# A nanobody against a bacterial nucleotidyl transferase domain protein

The surface covered by this nanobody had two chemical characters: a largely hydrophobic helix face carrying an exposed glutamate, and beside it a strand and loops rich in charged residues, mostly aspartates. It belonged to a bacterial polymerase nucleotidyl transferase domain-containing protein. All structures and outcomes described here were computed, so statements about binding reflect predicted interface quality, untested by experiment.

Target sequence: MHHILTLDEPVLARFCEKHRIRRLSLFGSQLKGTAGPDSDIDLLVEFDPDHTPTLFGIAGMEIELTDMLGRKVDLRTAGDLSRYFRDEVVRTAEVQYAA

Starting nanobody: ELQLVESGGGLVQAGGSLTVSCAASGFAISKFAVGWSRQAPGKERELVAYIKYNGRKKYEDTVKGRFTISRDNAKNTLYLQMNSLKPEDTAMYYCARVFPYDGGDPYWGQGTQVTVSG

The predicted pose of the binder on its target:
Amino acid sequence: MHHILTLDEPVLARFCEKHRIRRLSLFGSQLKGTAGPDSDIDLLVEFDPDHTPTLFGIAGMEIELTDMLGRKVDLRTAGDLSRYFRDEVVRTAEVQYAA
Amino acid sequence: ELQLVESGGGLVQAGGSLTVSCAASGFAISKFAVGWSRQAPGKERELVAYIKYNGRKKYEDTVKGRFTISRDNAKNTLYLQMNSLKPEDTAMYYCARVFPYDGGDPYWGQGTQVTVSG
């Protein structure tokens, strides 16, 4: 597994355990090498099956990740993705954390 | 001084549509995550939609496909188009600065009432 995010694995693991994340993956321009220096980091998140965070919770996680990474974060679930891109993103996203 | 002024609320029948608006002053909505929350009597306030500075939109599952958030940066105005309204959508709707990358707390307007009958 190639770890592209600049976080130590224990820091990322603690964040994911705290928020009941079972998988967190990188996609979008950061993965494809087309990102500019100010581009958002696009992360695909999968929560525990019995956990559905509120939209406030999602916004809070984006703030936490932005503070941790020093770059703005866009946190997306598979359901948030356009149906035109969803299958490709899920297939090609690079896993950064898995429970 | 920061102000968020909501308008466009009212009474509408189930299955109907309504657009609420939020005029913002004291900051540029294009630079922040801005959105809509709602609170029904006896319930906790819930965020139903927001739009980020980069234009990406997020929706609560219960409103996906029915609600559309948008903004007009030139008018510094945020909109929520609500279609296929249900009685469960009855609430006070608040415009909010929700996701400040600069570390500020959320700021809320005074709200506009949406009542869905039938």
């Amino acid at each position: 597994m190639h770890h592209i995010l600049t976080l130590d694995e224990p820091v990322l693991a603690r964040f994911c355990e705290k928020h009941r994340i079972r998988r967190l993956s990188l996609f979008g321009s950061q993965l494809k090498g087309t990102a500019g220096p100010d581009s958002d980091i696009d992360l695909l998140v999968e929560f525990d099956p019995d956990h559905t965070p509120t939209l406030f919770g999602i916004a809070g996680m984006e703030i936490e990740l932005t503070d941790m990474l020093g770059r703005k974060v866009d946190l997306r679930t598979a359901g948030d993705l356009s149906r035109y891109f969803r299958d490709e993103v899920v297939r090609t996203a690079e896993v950064q954390y898995a429970a | 001084e920061l102000q968020l002024v909501e308008s466009g609320g009212g009474l509408v029948q189930a299955g109907g549509s309504l657009t609420v608006s939020c005029a913002a002053s004291g900051f540029a909505i294009s630079k922040f995550a801005v959105g809509w929350s709602r609170q029904a009597p006896g319930k906790e306030r819930e965020l139903v939609a927001y739009i980020k500075y980069n234009g990406r939109k997020k929706y609560e599952d219960t409103v996906k496909g029915r609600f559309t958030i948008s903004r007009d940066n030139a008018k510094n105005t945020l909109y929520l188009q609500m279609n296929s309204l249900k009685p469960e959508d009855t609430a006070m709707y608040y415009c909010a600065r929700v996701f400040p990358y600069d570390g500020g707390d959320p700021y809320w307007g005074q709200g506009t009432q949406v009542t869905v009958s039938g």

Residues are numbered sequentially along each chain, without an antibody numbering scheme.

In the starting model, the binder's Leu47 and Tyr50 covered target Leu55, Phe56 and Ala59 on the helix, while Phe99 of CDR3 met target Ile63. CDR2 directed Lys52, Arg56 and Lys58 toward the target's acidic residues. Each variant was built on the template, meaning the best design so far, and its changes were kept only if it ranked higher.

## CDR2 and the acidic patch

The first variant combined Lys52Phe and Lys58Tyr. Both lysines had formed salt bridges with target Glu62 and Asp74, and they had hydrogen-bonded to the target backbone at Val73 and Leu75, respectively. Computed binding went down sharply. The nanobody could no longer be placed reliably, probably because two neutral rings were poor partners for a cluster of carboxylates.

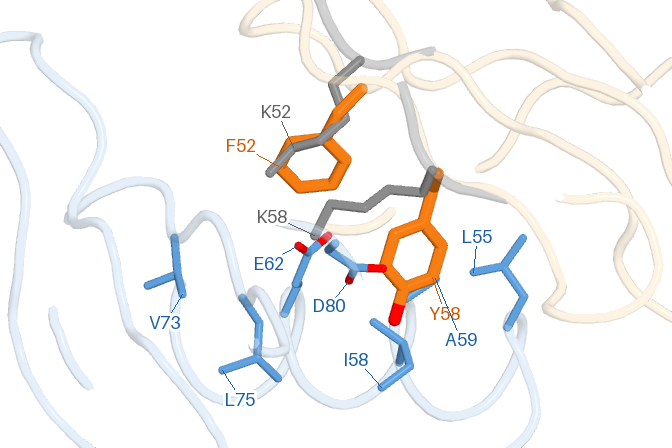
Lys52Phe and Lys58Tyr laid onto the template's pose near target Glu62, Val73 and Leu75, with old side chains gray, new ones orange and target residues blue. These views use one predicted model apiece and draw its polar contacts as dashes; the text counts only contacts that most of the models share.

Pro100Leu and Tyr101Ile altered two CDR3 residues that had made no lasting contact with the target. The pair was predicted to be harmless. Ile101 settled against target Ile63 and Leu100 grazed it, but this extra hydrophobic contact apparently added little.

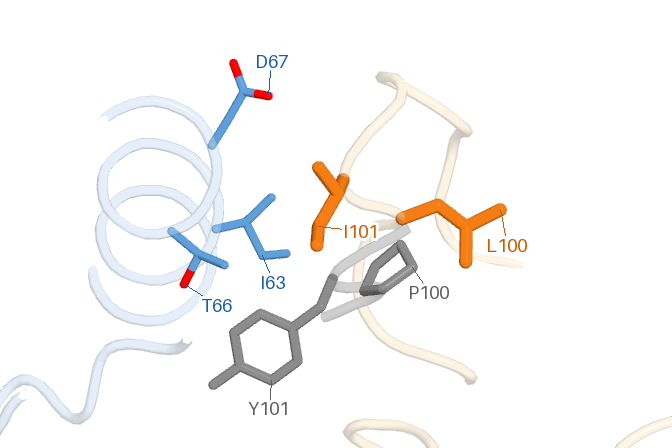
Pro100Leu and Tyr101Ile near target Ile63, Thr66 and Asp67, with the old binder laid onto the new pose.

Next came Tyr53Trp, Asn54His and Tyr101Asn. Tyr53 and Asn54 had both hydrogen-bonded to target Asp40, Tyr53 had also leaned on target Lys72, and Tyr101 had been free. The variant ranked level with the template. Trp53 kept the Lys72 contact, His54 kept a bond to Asp40, Asn101 stayed free, and binder Arg56 came against target Arg76. The replacements seemed to do much the same work as the originals.

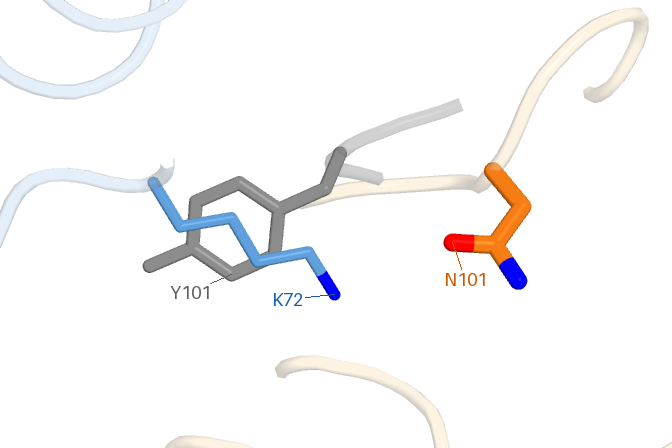
Tyr101Asn and target Lys72, with the old binder laid onto the new pose.

## The helix face and the neighboring strand

Tyr50Ile was paired with Val98Glu. Tyr50 had lain across target Leu55 and Ala59 while hydrogen-bonding to Glu62, whereas Val98 had no regular partner. The result was a large predicted loss, and no dependable pose emerged. A short, branched side chain may have failed to fill the ring's place, or the new carboxylate may have been unwelcome near an acidic target.

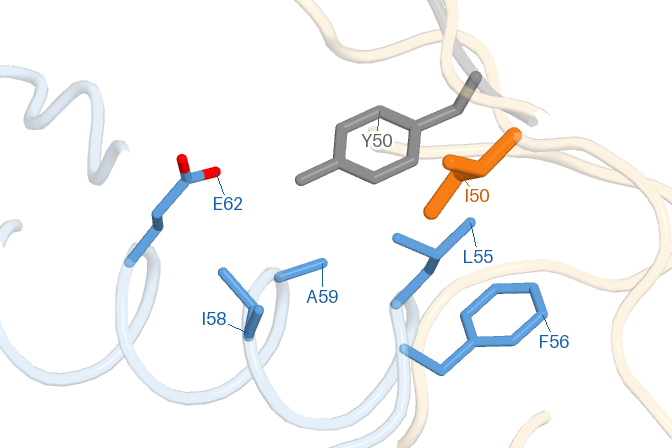
Tyr50Ile beside target Leu55, Phe56, Ala59 and Glu62.

Another variant carried Tyr50Phe, Phe99Leu and Tyr101Phe. It removed the hydroxyl that had reached target Glu62, shrank the residue on target Ile63, and altered the unengaged position 101. It ranked lower, with a pose too uncertain to show contacts. The missing Tyr50 hydroxyl was a plausible cause, although this variant alone could not separate the three changes.

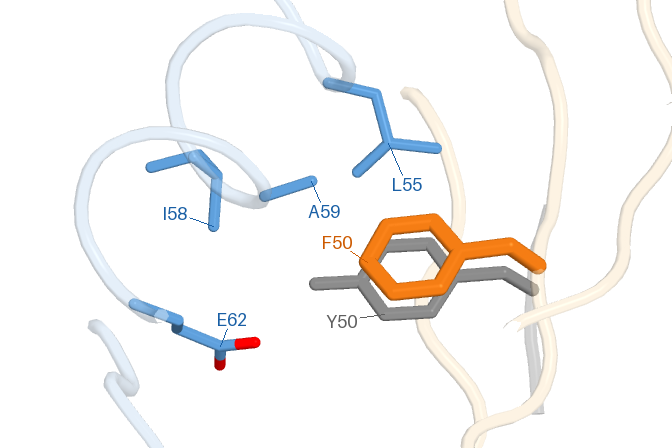
Tyr50Phe with target Leu55, Ile58, Ala59 and Glu62.

Lys58Arg and Phe99Asp replaced a lysine that had bridged target Glu62 and Asp74 and the ring that had covered target Ile63. Together they were predicted to be very harmful, and the model found no convincing placement. Aspartate is a poor neighbor for isoleucine, and arginine's broad guanidinium may not have fitted where lysine's compact amine had sat. Either could have contributed.

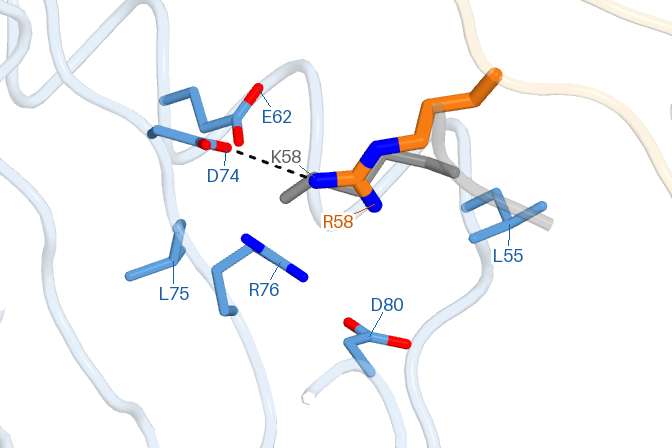
Lys58Arg among target Glu62, Asp74, Leu75 and Asp80.

Lys58Ile, made with Tyr101Glu at the free CDR3 position, removed the same lysine's salt bridges and its bond to the backbone of target Leu75. Computed binding was essentially unchanged. Ile58 rested on target Leu55, binder Ser37 met target Phe56, and Glu101 found no partner. Binder Lys52 moved its backbone bond from target Val73 to Leu75, nearing the like-charged Arg76, while Tyr50 and Tyr53 lost their hydrogen bonds. New packing apparently offset the lost polar contacts, so a charge at position 58 was dispensable here.

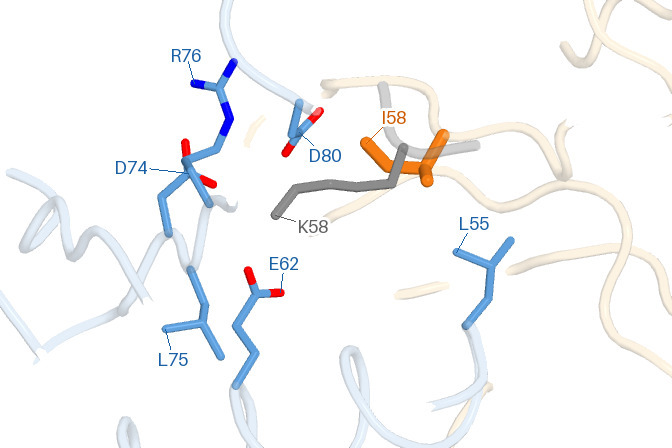
Lys58Ile with target Leu55, Glu62, Asp74 and Leu75.

Tyr50Val, Lys58Arg and Phe99His changed the residues that had met target Leu55 and Ala59, the acidic pair, and Ile63, respectively. This variant ranked far lower and had no trustworthy pose. Valine could hardly span the distance that tyrosine had covered, but the other two changes may have shared the blame.

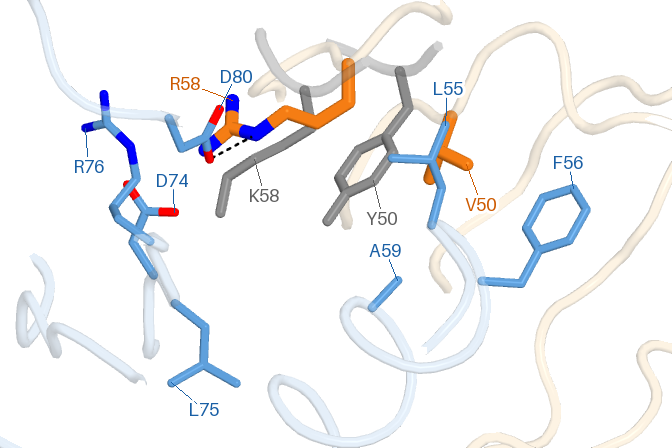
Tyr50Val and Lys58Arg near target Leu55, Ala59, Asp74 and Asp80.

Tyr50Arg came with Arg56Ser and Tyr101Leu. Tyr50 had sat on the helix and Tyr101 had been unengaged, while Arg56 had paired with target Asp42 and Asp74, close to the positive Arg76. The combination was expected to hurt badly. No binding mode was well defined. Putting a charge against the hydrophobic helix while removing salt bridges elsewhere probably disturbed both halves of the site.

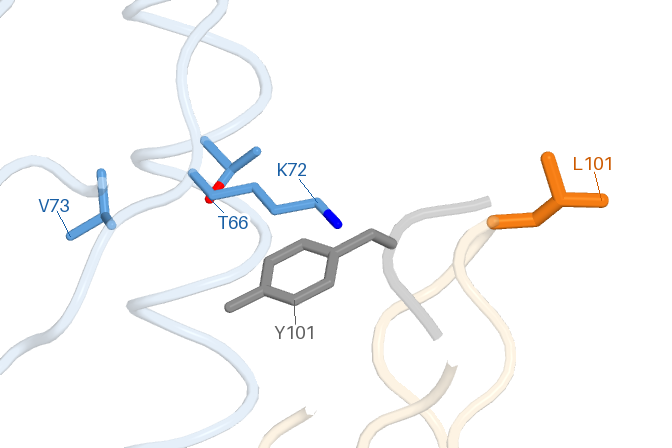
Tyr101Leu laid onto the template's pose, with target Thr66, Lys72 and Val73.

## The loops around target Ile63 and Asp40

Asn54Arg, Phe99Leu and Tyr101Phe changed a hydrogen-bond partner of target Asp40, the ring on target Ile63, and a free tyrosine. There was neither a predicted gain nor a loss. Arg54 formed a salt bridge with Asp40 and Leu99 kept hold of Ile63, while binder Arg56 lost its bridge to target Asp42 and came against Arg76. Since the same two CDR3 changes were tolerated here, Tyr50Phe became the likelier cause of the earlier loss in which they had appeared.

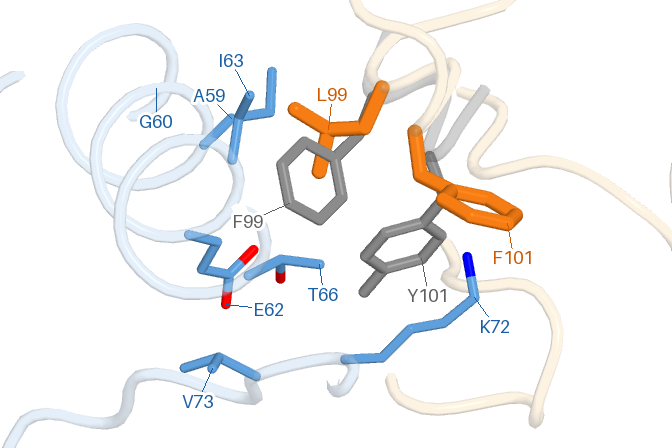
Phe99Leu and Tyr101Phe near target Ala59, Ile63 and Thr66.

Of the residues changed by Ala28Thr, Phe99Gly and Tyr101Pro, only Phe99 had consistently touched the target, at Ile63. Computed binding held steady. Gly99 merely brushed Ile63, and the other two remained out of contact, suggesting that the phenyl ring had contributed little.

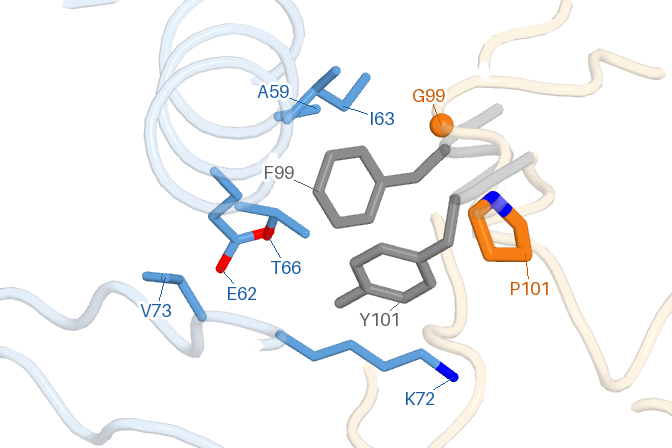
Phe99Gly and Tyr101Pro with target Glu62, Ile63 and Thr66.

Ile29Leu and Ala33Val in CDR1 were combined with Pro106Ser in CDR3. None of the old residues had held a steady target contact. The variant ranked higher and became the template. Val33 now reached target Ile63, as did binder Val98 and Pro100, although Tyr53 lost its bond to target Asp40. Valine's extra methyl groups plausibly helped enclose the exposed isoleucine. Leu29 and Ser106 stayed off the target but could have influenced loop shape.

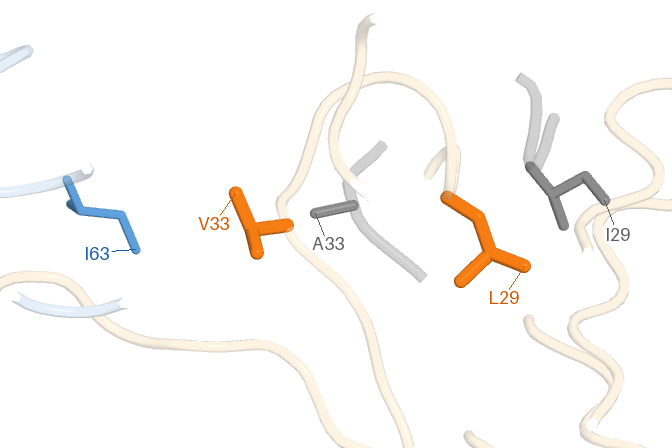
Ala33Val and Ile29Leu with target Ile63.

## Target Phe56 and the surrounding interface

In this template, Tyr53 lay against target Lys72 and Asp105 against target Phe56. Changing them by Tyr53Trp and Asp105Glu was predicted to be harmless but no help, so neither was kept. Trp53 preserved the Lys72 contact and Glu105 only skimmed Phe56. Either aromatic ring seemed adequate beside the lysine's aliphatic stem.

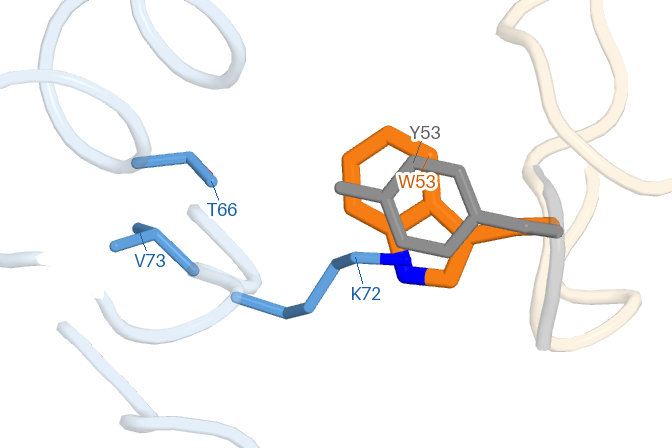
Tyr53Trp beside target Thr66, Lys72 and Val73.

Tyr50Asp, Tyr59Leu and Asp105Asn replaced the tyrosine on the helix, a second tyrosine that had grazed target Leu55, and the aspartate on target Phe56. Computed binding went down steeply, leaving no reliable pose. Asp50 would have both given up ring packing and brought a negative charge near target Glu62, a reasonable explanation even though the change was not tested alone.

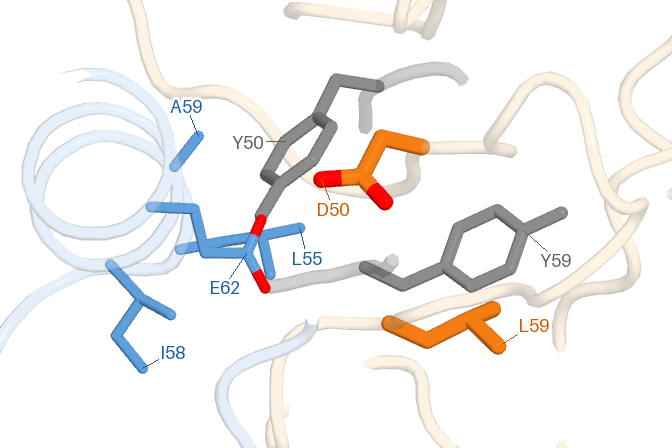
Tyr50Asp and Tyr59Leu near target Leu55, Ala59 and Glu62.

Phe99Gly was then combined with Asp105Glu. In this template Phe99 no longer had a steady partner, while Asp105 touched target Phe56. The pair gave a predicted gain and was carried forward. Glu105 lay on Phe56 and Gly99 lightly touched target Ile63. Binder Tyr101 now met target Ile63 and Asp67, as Val98 and Pro100 loosened from Ile63. Glycine may have let CDR3 rearrange. Each change had appeared before in a neutral variant, so the benefit seemed to depend on context.

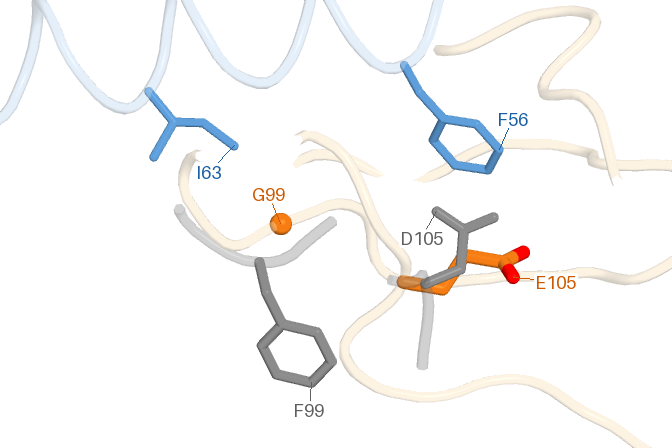
Phe99Gly and Asp105Glu with target Phe56 and Ile63.

Lys58Arg, Val98Leu and Gly99Phe followed. Lys58 had engaged target Glu62, Asp74 and the Leu75 backbone, Val98 had skimmed target Phe56, Ala59 and Ile63, and Gly99 had grazed Ile63. The set was predicted to be harmful. Arg58 kept Glu62 and Leu75 but exchanged Asp74 for Asp80, which lost its bridge to binder Lys64. Leu98 and Phe99 both met Phe56, while binder Glu105 left it. The new side chains may have competed with existing contacts.

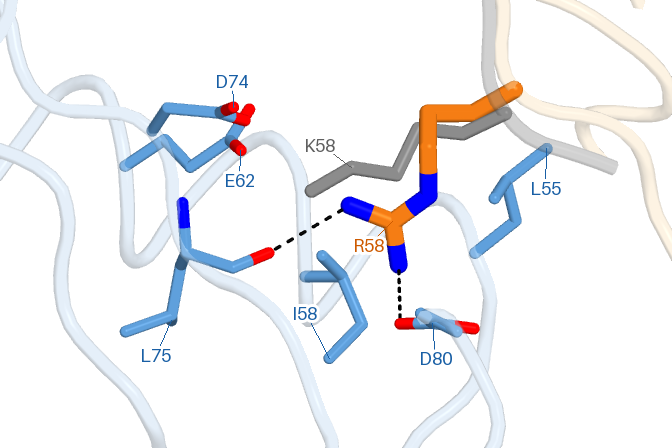
Lys58Arg near target Glu62, Asp74, Leu75 and Asp80.

Val98Leu was also tried with Phe32Tyr and Lys57Thr. Val98 had only skimmed the helix, and the other two had lacked steady contacts. Computed binding went up, and all three changes were kept. Leu98 pressed on target Phe56, while Tyr32 and Thr57 stayed off the target. Binder Tyr53 gained target Ile63 and Thr66, and Lys52 shifted its backbone bond from target Val73 to Leu75. Binder Arg56 lost its packing on Asp74, and Lys58 its bridge to Glu62. Leucine's longer reach may have helped, but it had also appeared in the preceding loss, and the contacts did not reveal which change moved CDR2.

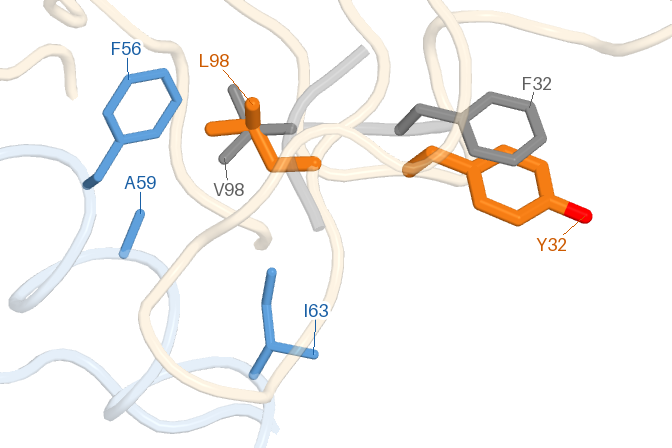
Val98Leu and Phe32Tyr with target Phe56, Ala59 and Ile63.

## The interface as a whole

That variant was the best overall. It carried Ile29Leu, Phe32Tyr, Ala33Val, Lys57Thr, Val98Leu, Phe99Gly, Asp105Glu and Pro106Ser, and it ranked far higher than the start, though its interface was predicted with only moderate confidence.

Final nanobody: ELQLVESGGGLVQAGGSLTVSCAASGFALSKYVVGWSRQAPGKERELVAYIKYNGRTKYEDTVKGRFTISRDNAKNTLYLQMNSLKPEDTAMYYCARLGPYDGGESYWGQGTQVTVSG

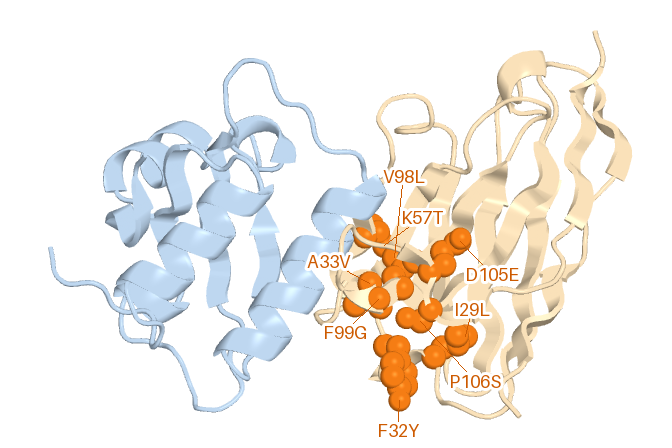
The final complex, with the target pale blue, the binder pale orange and side chains that differ from the start as orange spheres.

On the target helix, the predictions favored hydrophobic cover: binder Leu47 on Leu55 and Phe56, Leu98 on Phe56, and Val33 and Pro100 on Ile63. They also favored tyrosine at binder position 50, lying over Leu55 and Ala59 with its hydroxyl at Glu62, although one neutral variant managed without that bond. An aromatic residue suited position 53, which ended up against target Ile63, Thr66 and Lys72.

On the acidic patch, they favored positive charges and hydrogen-bond donors: binder Lys52 between Glu62 and Asp74, Arg56 at Asp74, and a donor at position 54 for Asp40. Binder Lys58 finished against target Leu55 and Ile58 with a bridge to Asp80, and isoleucine was tolerated in its place.

The changes to avoid, with the caution that each was tested alongside others, were replacing Tyr50, putting arginine at 58, and making both 52 and 58 aromatic. Every predicted gain left those CDR2 residues in place and came with new nonpolar contact around target Phe56 or Ile63.